Side-chain changes in a minibinder against a bacterial PIN-family toxin

The target is the putative PIN-family toxin component of a bacterial toxin-antitoxin system. Its site combines hydrophobic and polar side chains on several helices with charged residues in those helices and neighboring loops.

Target sequence: MKIVLDTNVLISSILIEGSITDIALTKAEKYHDILCSDKIYGELVKALMLPKFDKYISRYRRKKFMESFENRATFVKVEEVINACRDPKDNMFLELAVSAKADLIITGDKDLLELNPFRGTQIISPKEFIEQI

Starting binder, 92 residues in three helices: QDDEDERREQKEELRRARAIVRRLKEFFEALRDDDDDDDDEDRRQIEQILRLIDLFEDMIDDYEEDPGDRDLYQIIMQIYEDIVERIAEFRQ

This is the structural model for those sequences.
Amino acid sequence: MKIVLDTNVLISSILIEGSITDIALTKAEKYHDILCSDKIYGELVKALMLPKFDKYISRYRRKKFMESFENRATFVKVEEVINACRDPKDNMFLELAVSAKADLIITGDKDLLELNPFRGTQIISPKEFIEQI
Amino acid sequence: QDDEDERREQKEELRRARAIVRRLKEFFEALRDDDDDDDDEDRRQIEQILRLIDLFEDMIDDYEEDPGDRDLYQIIMQIYEDIVERIAEFRQ
């Protein structure tokens, strides 16, 4: 399946080995096609390298994660403009999903989950992904 | 106005989760300090739960210094779900 991951799922996955989000990311990497866009990757880098994470995850580990993710993800050019989210920063996940005809968006964000389904893309939680896919 | 309602709801949700987690922390700290013959796997699970609780509490403290960080709120709630899940699986 073609899968879009919310940046907060990705950040959460690094914080705790064996977490729900770590398991979800591992399953997506092993059995599915993880999608990304330049905009999402840029926002992920900015968010993950914020000083507030310094006491939780070393900068070295954050850098290694970003390099690994970039090598594993399929980058898609986004050609859609979507204004559906309460937080405009979240529109980029919908824009990628529609542009790539993604099967899934995986997120814990209630505002995104409430938009399920979005133009043929299912929007589910990390726990739902682990249990049902 | 809707944004203010969302922030208040998120703050209240975190306060409730923190109260639950504080009680869980006391329970698992007592279980860890008990010199009974817990096996190595039980001890590892208890320490993992307590480490998650410490992370949860630290991140809530960060959130309270900068309320309105929606990204941090979502990450904290994911950690909370992990704590609940690991406790549900403990000794099951």

All structures and binding outcomes described here come from computation, not experiment. Each variant is built on and compared with the template, the best design up to that point.

The first variant combines D58L and Q78K. Binder Asp58 lies against target Tyr56 and shares a backbone hydrogen bond with it, while Gln78 rests on target Thr21. The variant is predicted to perform far worse than the template. No reliable complex emerges, so the cause cannot be traced to either change.

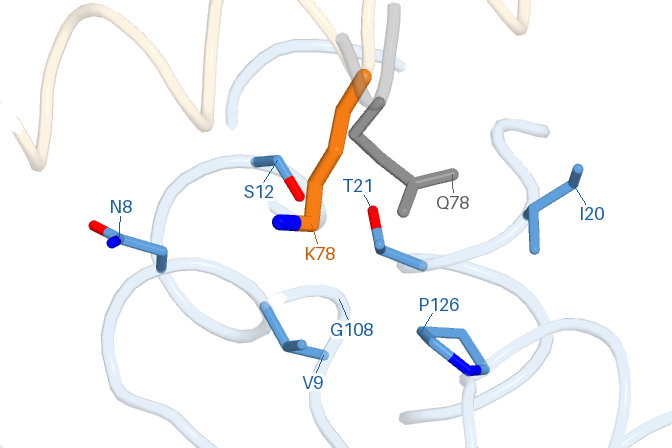
Q78K, with the old side chain in gray, the new one in orange and target residues including Val9, Ser12 and Thr21 in blue. These views use one predicted model apiece and draw its polar contacts as dashes; a bond that most other predictions lack is treated as absent in the text.

L55Y and D62W replace a leucine touching target Ile16 and Tyr56 and an aspartate that pairs with target Lys55 and hydrogen-bonds to Tyr56. Their computed effect on binding is unfavorable. The binder's placement becomes uncertain, possibly because the two large rings together crowd this region.

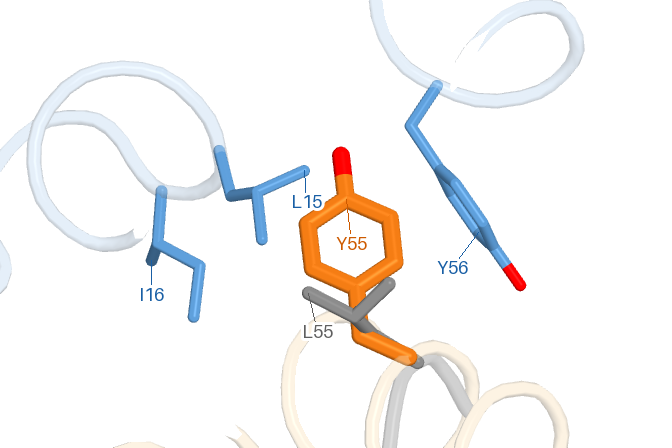
L55Y beside target Leu15, Ile16 and Tyr56.

D3E alters a residue with no stable target contact, while Q74N shortens a glutamine that hydrogen-bonds to target Asn8 and Asp109. Calculations indicate that the pair disfavors complex formation. Binder Asn74 still touches Asp109 but makes neither hydrogen bond, and binder Asp58 loses its backbone bond with Tyr56. The shorter amide probably lacks the necessary reach, although it is not tested alone.

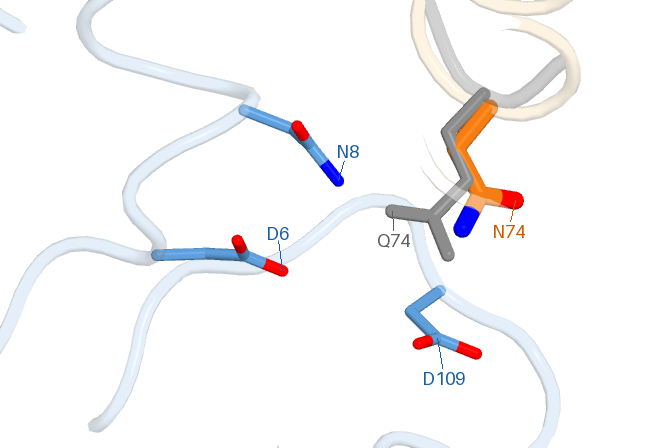
Q74N near target Asn8 and Asp109.

R86F replaces a binder arginine that hydrogen-bonds to the backbone of target Glu17 and Gly18. Predicted binding improves, and the change enters the template. Phe86 lies against Gly18, suggesting that the exposed backbone of this glycine suits a flat ring.

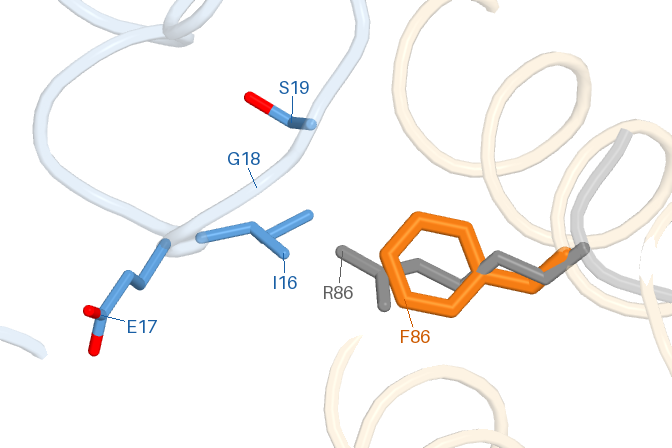
R86F at the target loop from Ile16 to Ser19.

E6D shortens a glutamate near the like-charged target Asp111, and L72K replaces a leucine that grazes target Lys52. The modelled variant binds far less favorably than the template. It has no dependable binding geometry; repulsion between the two lysines is one possible, unconfirmed cause.

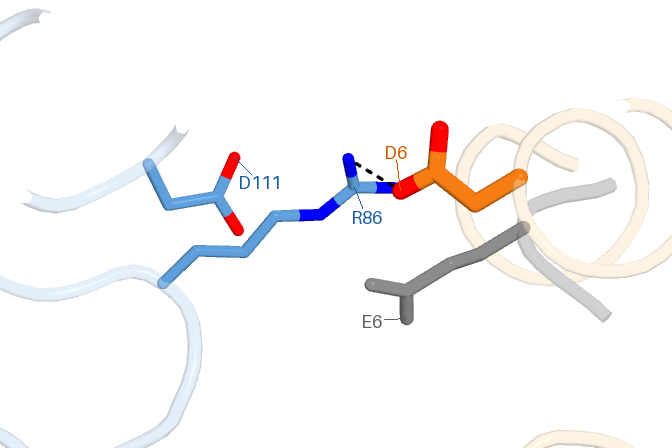
E6D with target Arg86 and Asp111.

Another variant joins E6D and L55Y with L72D and D82V. Besides the contacts already described, these affect binder Asp82, which touches target Ser19 and Ile20 and hydrogen-bonds to the Ile20 backbone. The model suggests that the set greatly hinders recognition of the target. Without a credible complex, the four contributions cannot be separated.

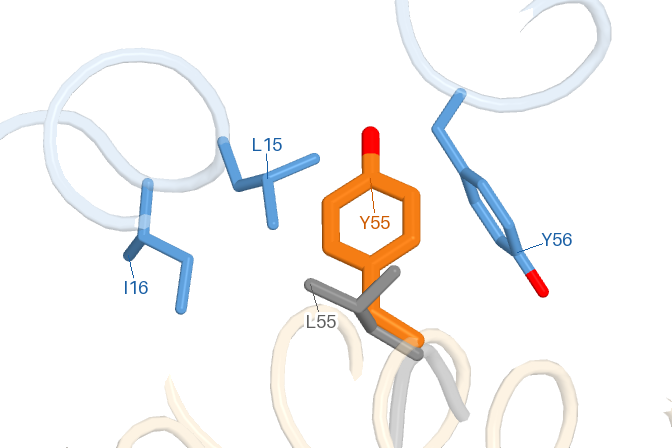
L55Y laid onto the earlier design's pose, near target Leu15, Ile16 and Tyr56.

D39S changes a binder loop residue that makes no lasting target contact. Predicted performance is on par with the template, which is retained. The serine is equally uninvolved, which probably explains the neutral result.

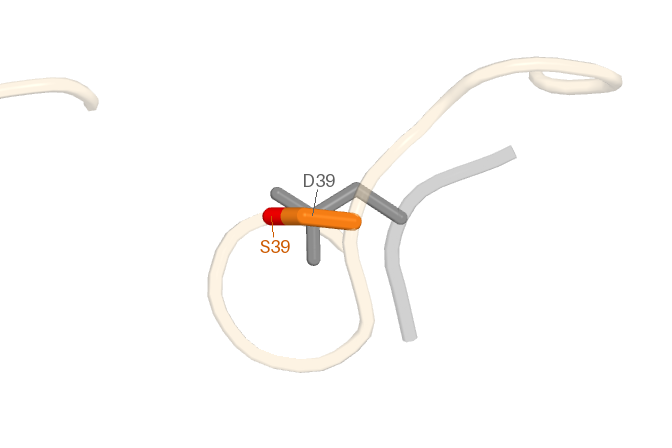
D39S, with no target residue close enough to be drawn.

Q74R replaces the glutamine bridging target Asn8 and Asp109. The computed effect on binding is strongly unfavorable, and the binder finds no well-defined position. Although nearby target aspartates might seem to invite a positive charge, this result and the Q74N variant suggest a space fitted to glutamine's length and neutral amide.

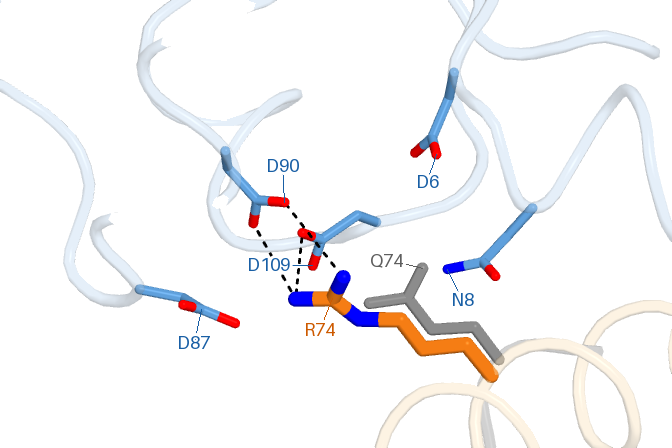
Q74R among target Asp6, Asn8, Asp87, Asp90 and Asp109.

D62Y and E85S remove two binder acids: Asp62 engages target Lys55 and Tyr56, and Glu85 touches target Ile20 and pairs with Lys127. Calculations indicate that the changes favor complex formation, and both are carried forward. Tyr62 rests on target Lys52, while Ser85 only brushes Ile20. Binder Asp58 takes over the Lys55 salt bridge, binder Glu6 pairs with target Arg86, and backbone bonding with Tyr56 shifts to binder Asp54. Ring packing along the lysine and the new ion pairs may outweigh the lost contacts, but neither change is isolated.

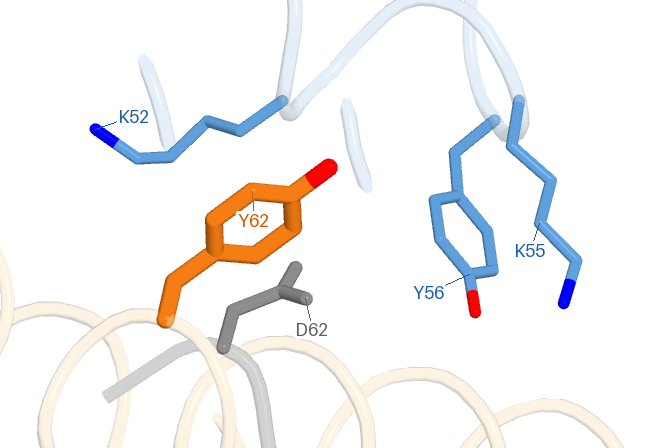
D62Y beside target Lys52, Lys55 and Tyr56.

I75L moves the branch point of a side chain seated on target Asn8 and Ile11. Predicted binding is impaired. Leu75 contacts target Ile11, Ser12 and Phe53 but leaves Asn8, while binder Asp71 trades its packing and hydrogen bond with Asn8 for a backbone bond. Isoleucine's shape appears to preserve the fit around that asparagine.

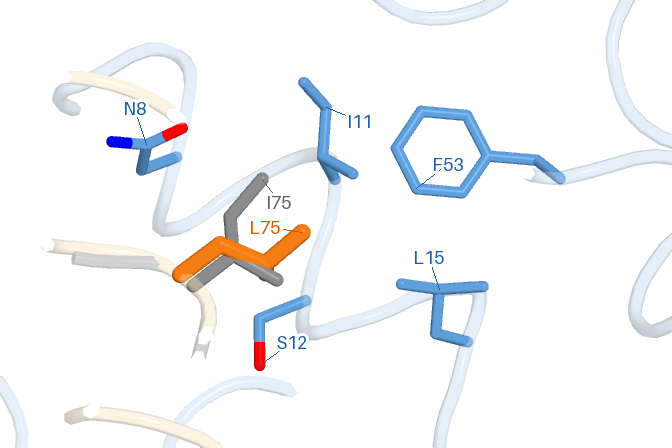
I75L with target Asn8, Ile11, Ser12 and Phe53.

I75K puts a charge at the same contact with target Asn8 and Ile11. In the model, the variant binds far less favorably than the template. No trustworthy complex forms, plausibly because a charged amine is costly to bury against this partly hydrophobic surface.

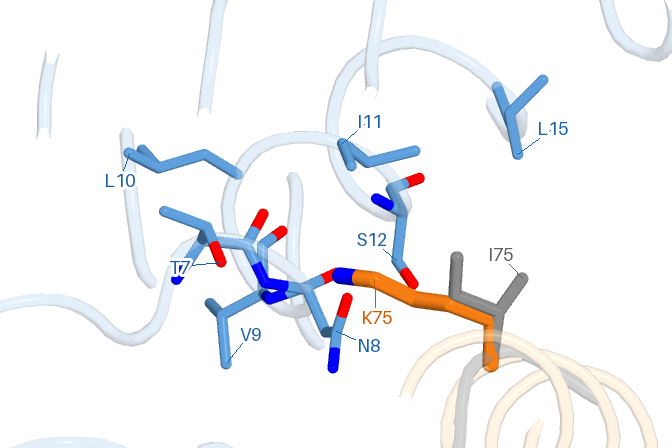
I75K laid onto the earlier design's pose, near target Asn8, Ile11 and Leu15.

L55N, M59E, D71Y and F86T come together. Binder Leu55 touches target Ile16 and Tyr56, Met59 touches target Lys52 and Phe53, Asp71 bonds with target Asn8 and Lys89, and Phe86 covers target Gly18 and Ser19. The model suggests severely hindered recognition. The binding geometry is unresolved, though making three hydrophobic contacts polar while removing a salt bridge could account for the loss.

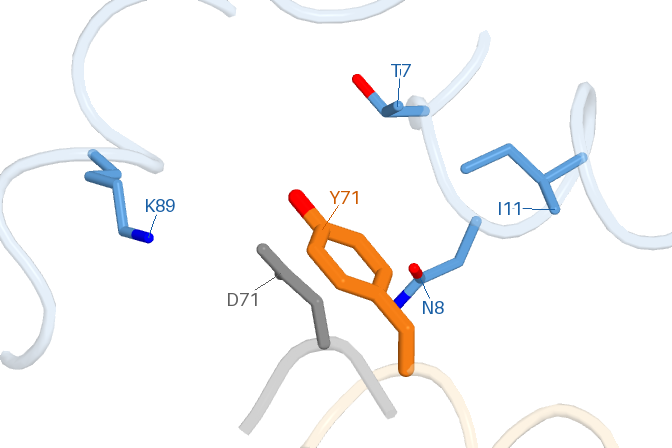
D71Y near target Asn8, Ile11 and Lys89.

L72I reshapes a leucine that, in the current template, rests on target Lys52. The variant is predicted to perform worse. Ile72 scarcely reaches the lysine, and binder Met59 loses contact with target Lys52 and Phe53. Looser packing seems to outweigh a new salt bridge between binder Arg70 and target Asp90.

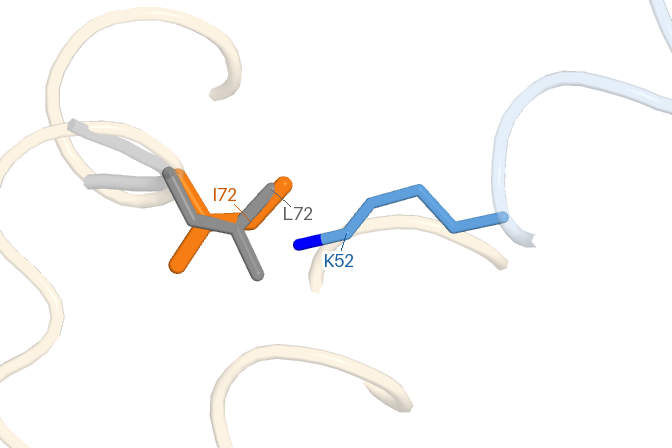
L72I beside target Lys52.

L52V, D58W, Y62E and D82T span two helices. Binder Leu52 touches target Ile16, Asp58 bonds with target Lys55 and Tyr56, Tyr62 lies on target Lys52, and Asp82 bonds to the backbone of target Ile20. The computed effect on binding is strongly unfavorable. Val52 keeps its contact, but Trp58 and Thr82 pack without the aspartates' polar bonds, and Glu62 hardly meets Lys52. Any of these losses may contribute.

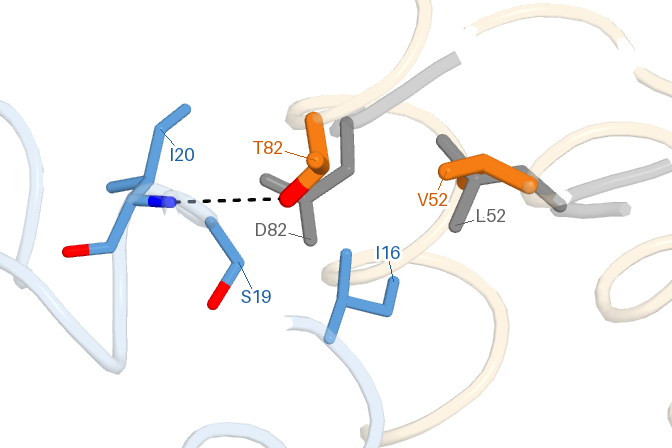
D82T and L52V with target Ile16, Ser19 and Ile20.

E6M replaces the glutamate that pairs with target Arg86 and sits near target Asp111. Calculations indicate a roughly neutral effect on complex formation, so the template stands. Met6 leans on Arg86, and this packing, with relief from repulsion, may offset the lost salt bridge.

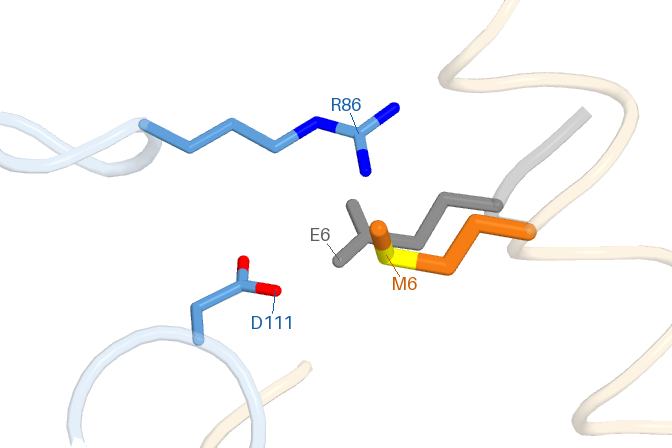
E6M near target Arg86 and Asp111.

E6R reverses that glutamate's charge and comes with R44K, L55I and Q78L. Binder Arg44 has no persistent target contact, Leu55 touches target Ile16 and Tyr56, and Gln78 touches target Thr21. Predicted binding improves, and all four changes join the template. Arg6 pairs with target Asp111 while lying against the like-charged Arg86, Lys44 remains uninvolved, and Ile55 meets target Leu15 and Tyr56. Leu78 spreads across target Val9, Ser12 and Thr21. A nonpolar preference there would also fit the Q78K variant, but no single change can be credited.

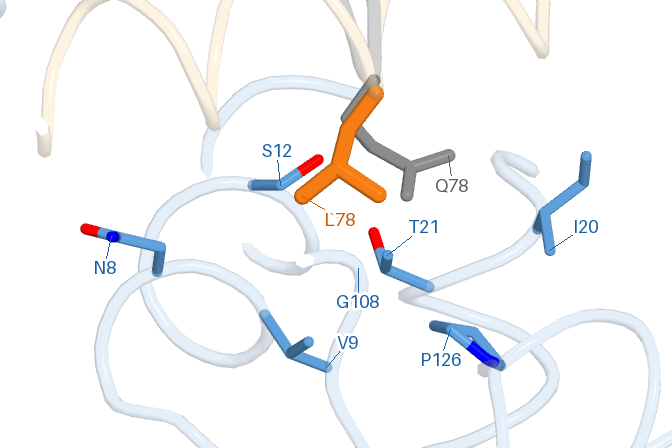
Q78L with target Val9, Ser12, Ile20 and Thr21.

D58N, Y62I, D69E and E81Q are combined. Binder Asp58 engages target Lys55 and Tyr56, Tyr62 and Asp69 both meet target Lys52, and Glu81 skims target Ile20. The modelled variant binds far less favorably than the template. Asn58 keeps a hydrogen bond to Tyr56 but loses the salt bridge, and Ile62 largely withdraws from Lys52. Glu69 retains its ion pair and Gln81 stays peripheral, so positions 58 and 62 are the likelier causes.

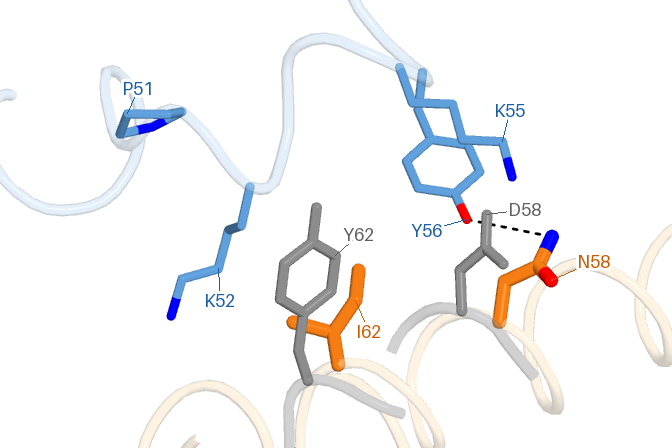
D58N and Y62I beside target Lys52, Lys55 and Tyr56.

The best design overall carries E6R, R44K, L55I, D62Y, Q78L, E85S and R86F. It is predicted to bind far better than the starting binder, and its interface is modelled with confidence.

Final sequence: QDDEDRRREQKEELRRARAIVRRLKEFFEALRDDDDDDDDEDRKQIEQILRLIDIFEDMIDYYEEDPGDRDLYQIIMLIYEDIVSFIAEFRQ

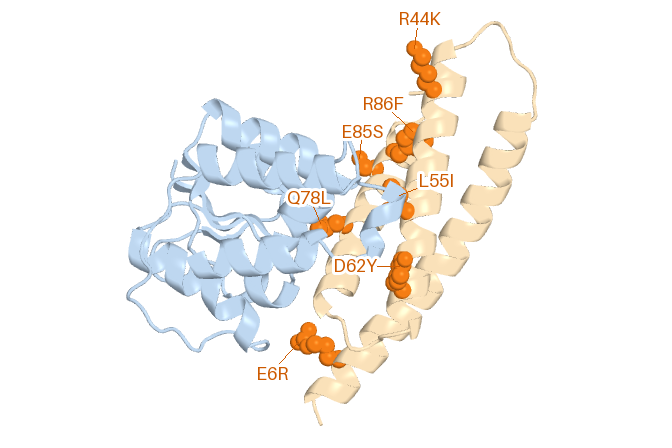
The final complex, with the target in pale blue, the binder in pale orange and side chains that differ from the start as orange spheres.

The predictions favor an interface carried mainly by the binder's second and third helices. On the third, single changes support glutamine at 74 for target Asn8 and Asp109, isoleucine at 75 for target Asn8 and Ile11, and leucine at 72 for target Lys52. Phenylalanine is preferred to arginine at 86, although its loop contact is not evident in the final complex.

Combined changes suggest, less firmly, leucine at 78, hydrophobic residues at 55 and 59 around target Leu15, Phe53 and Tyr56, and tyrosine at 62 against target Lys52. They also point to aspartates at 58, 71 and 82, serving target Lys55, Lys89 and the Ile20 backbone, respectively. Binder positions 6 and 39 allow some latitude. The predictions argue against positive charge at 74 or 75 and against giving up several polar bonds for packing alone. They also discourage treating leucine and isoleucine as interchangeable at 72 and 75, where shape appears to matter as well as hydrophobicity.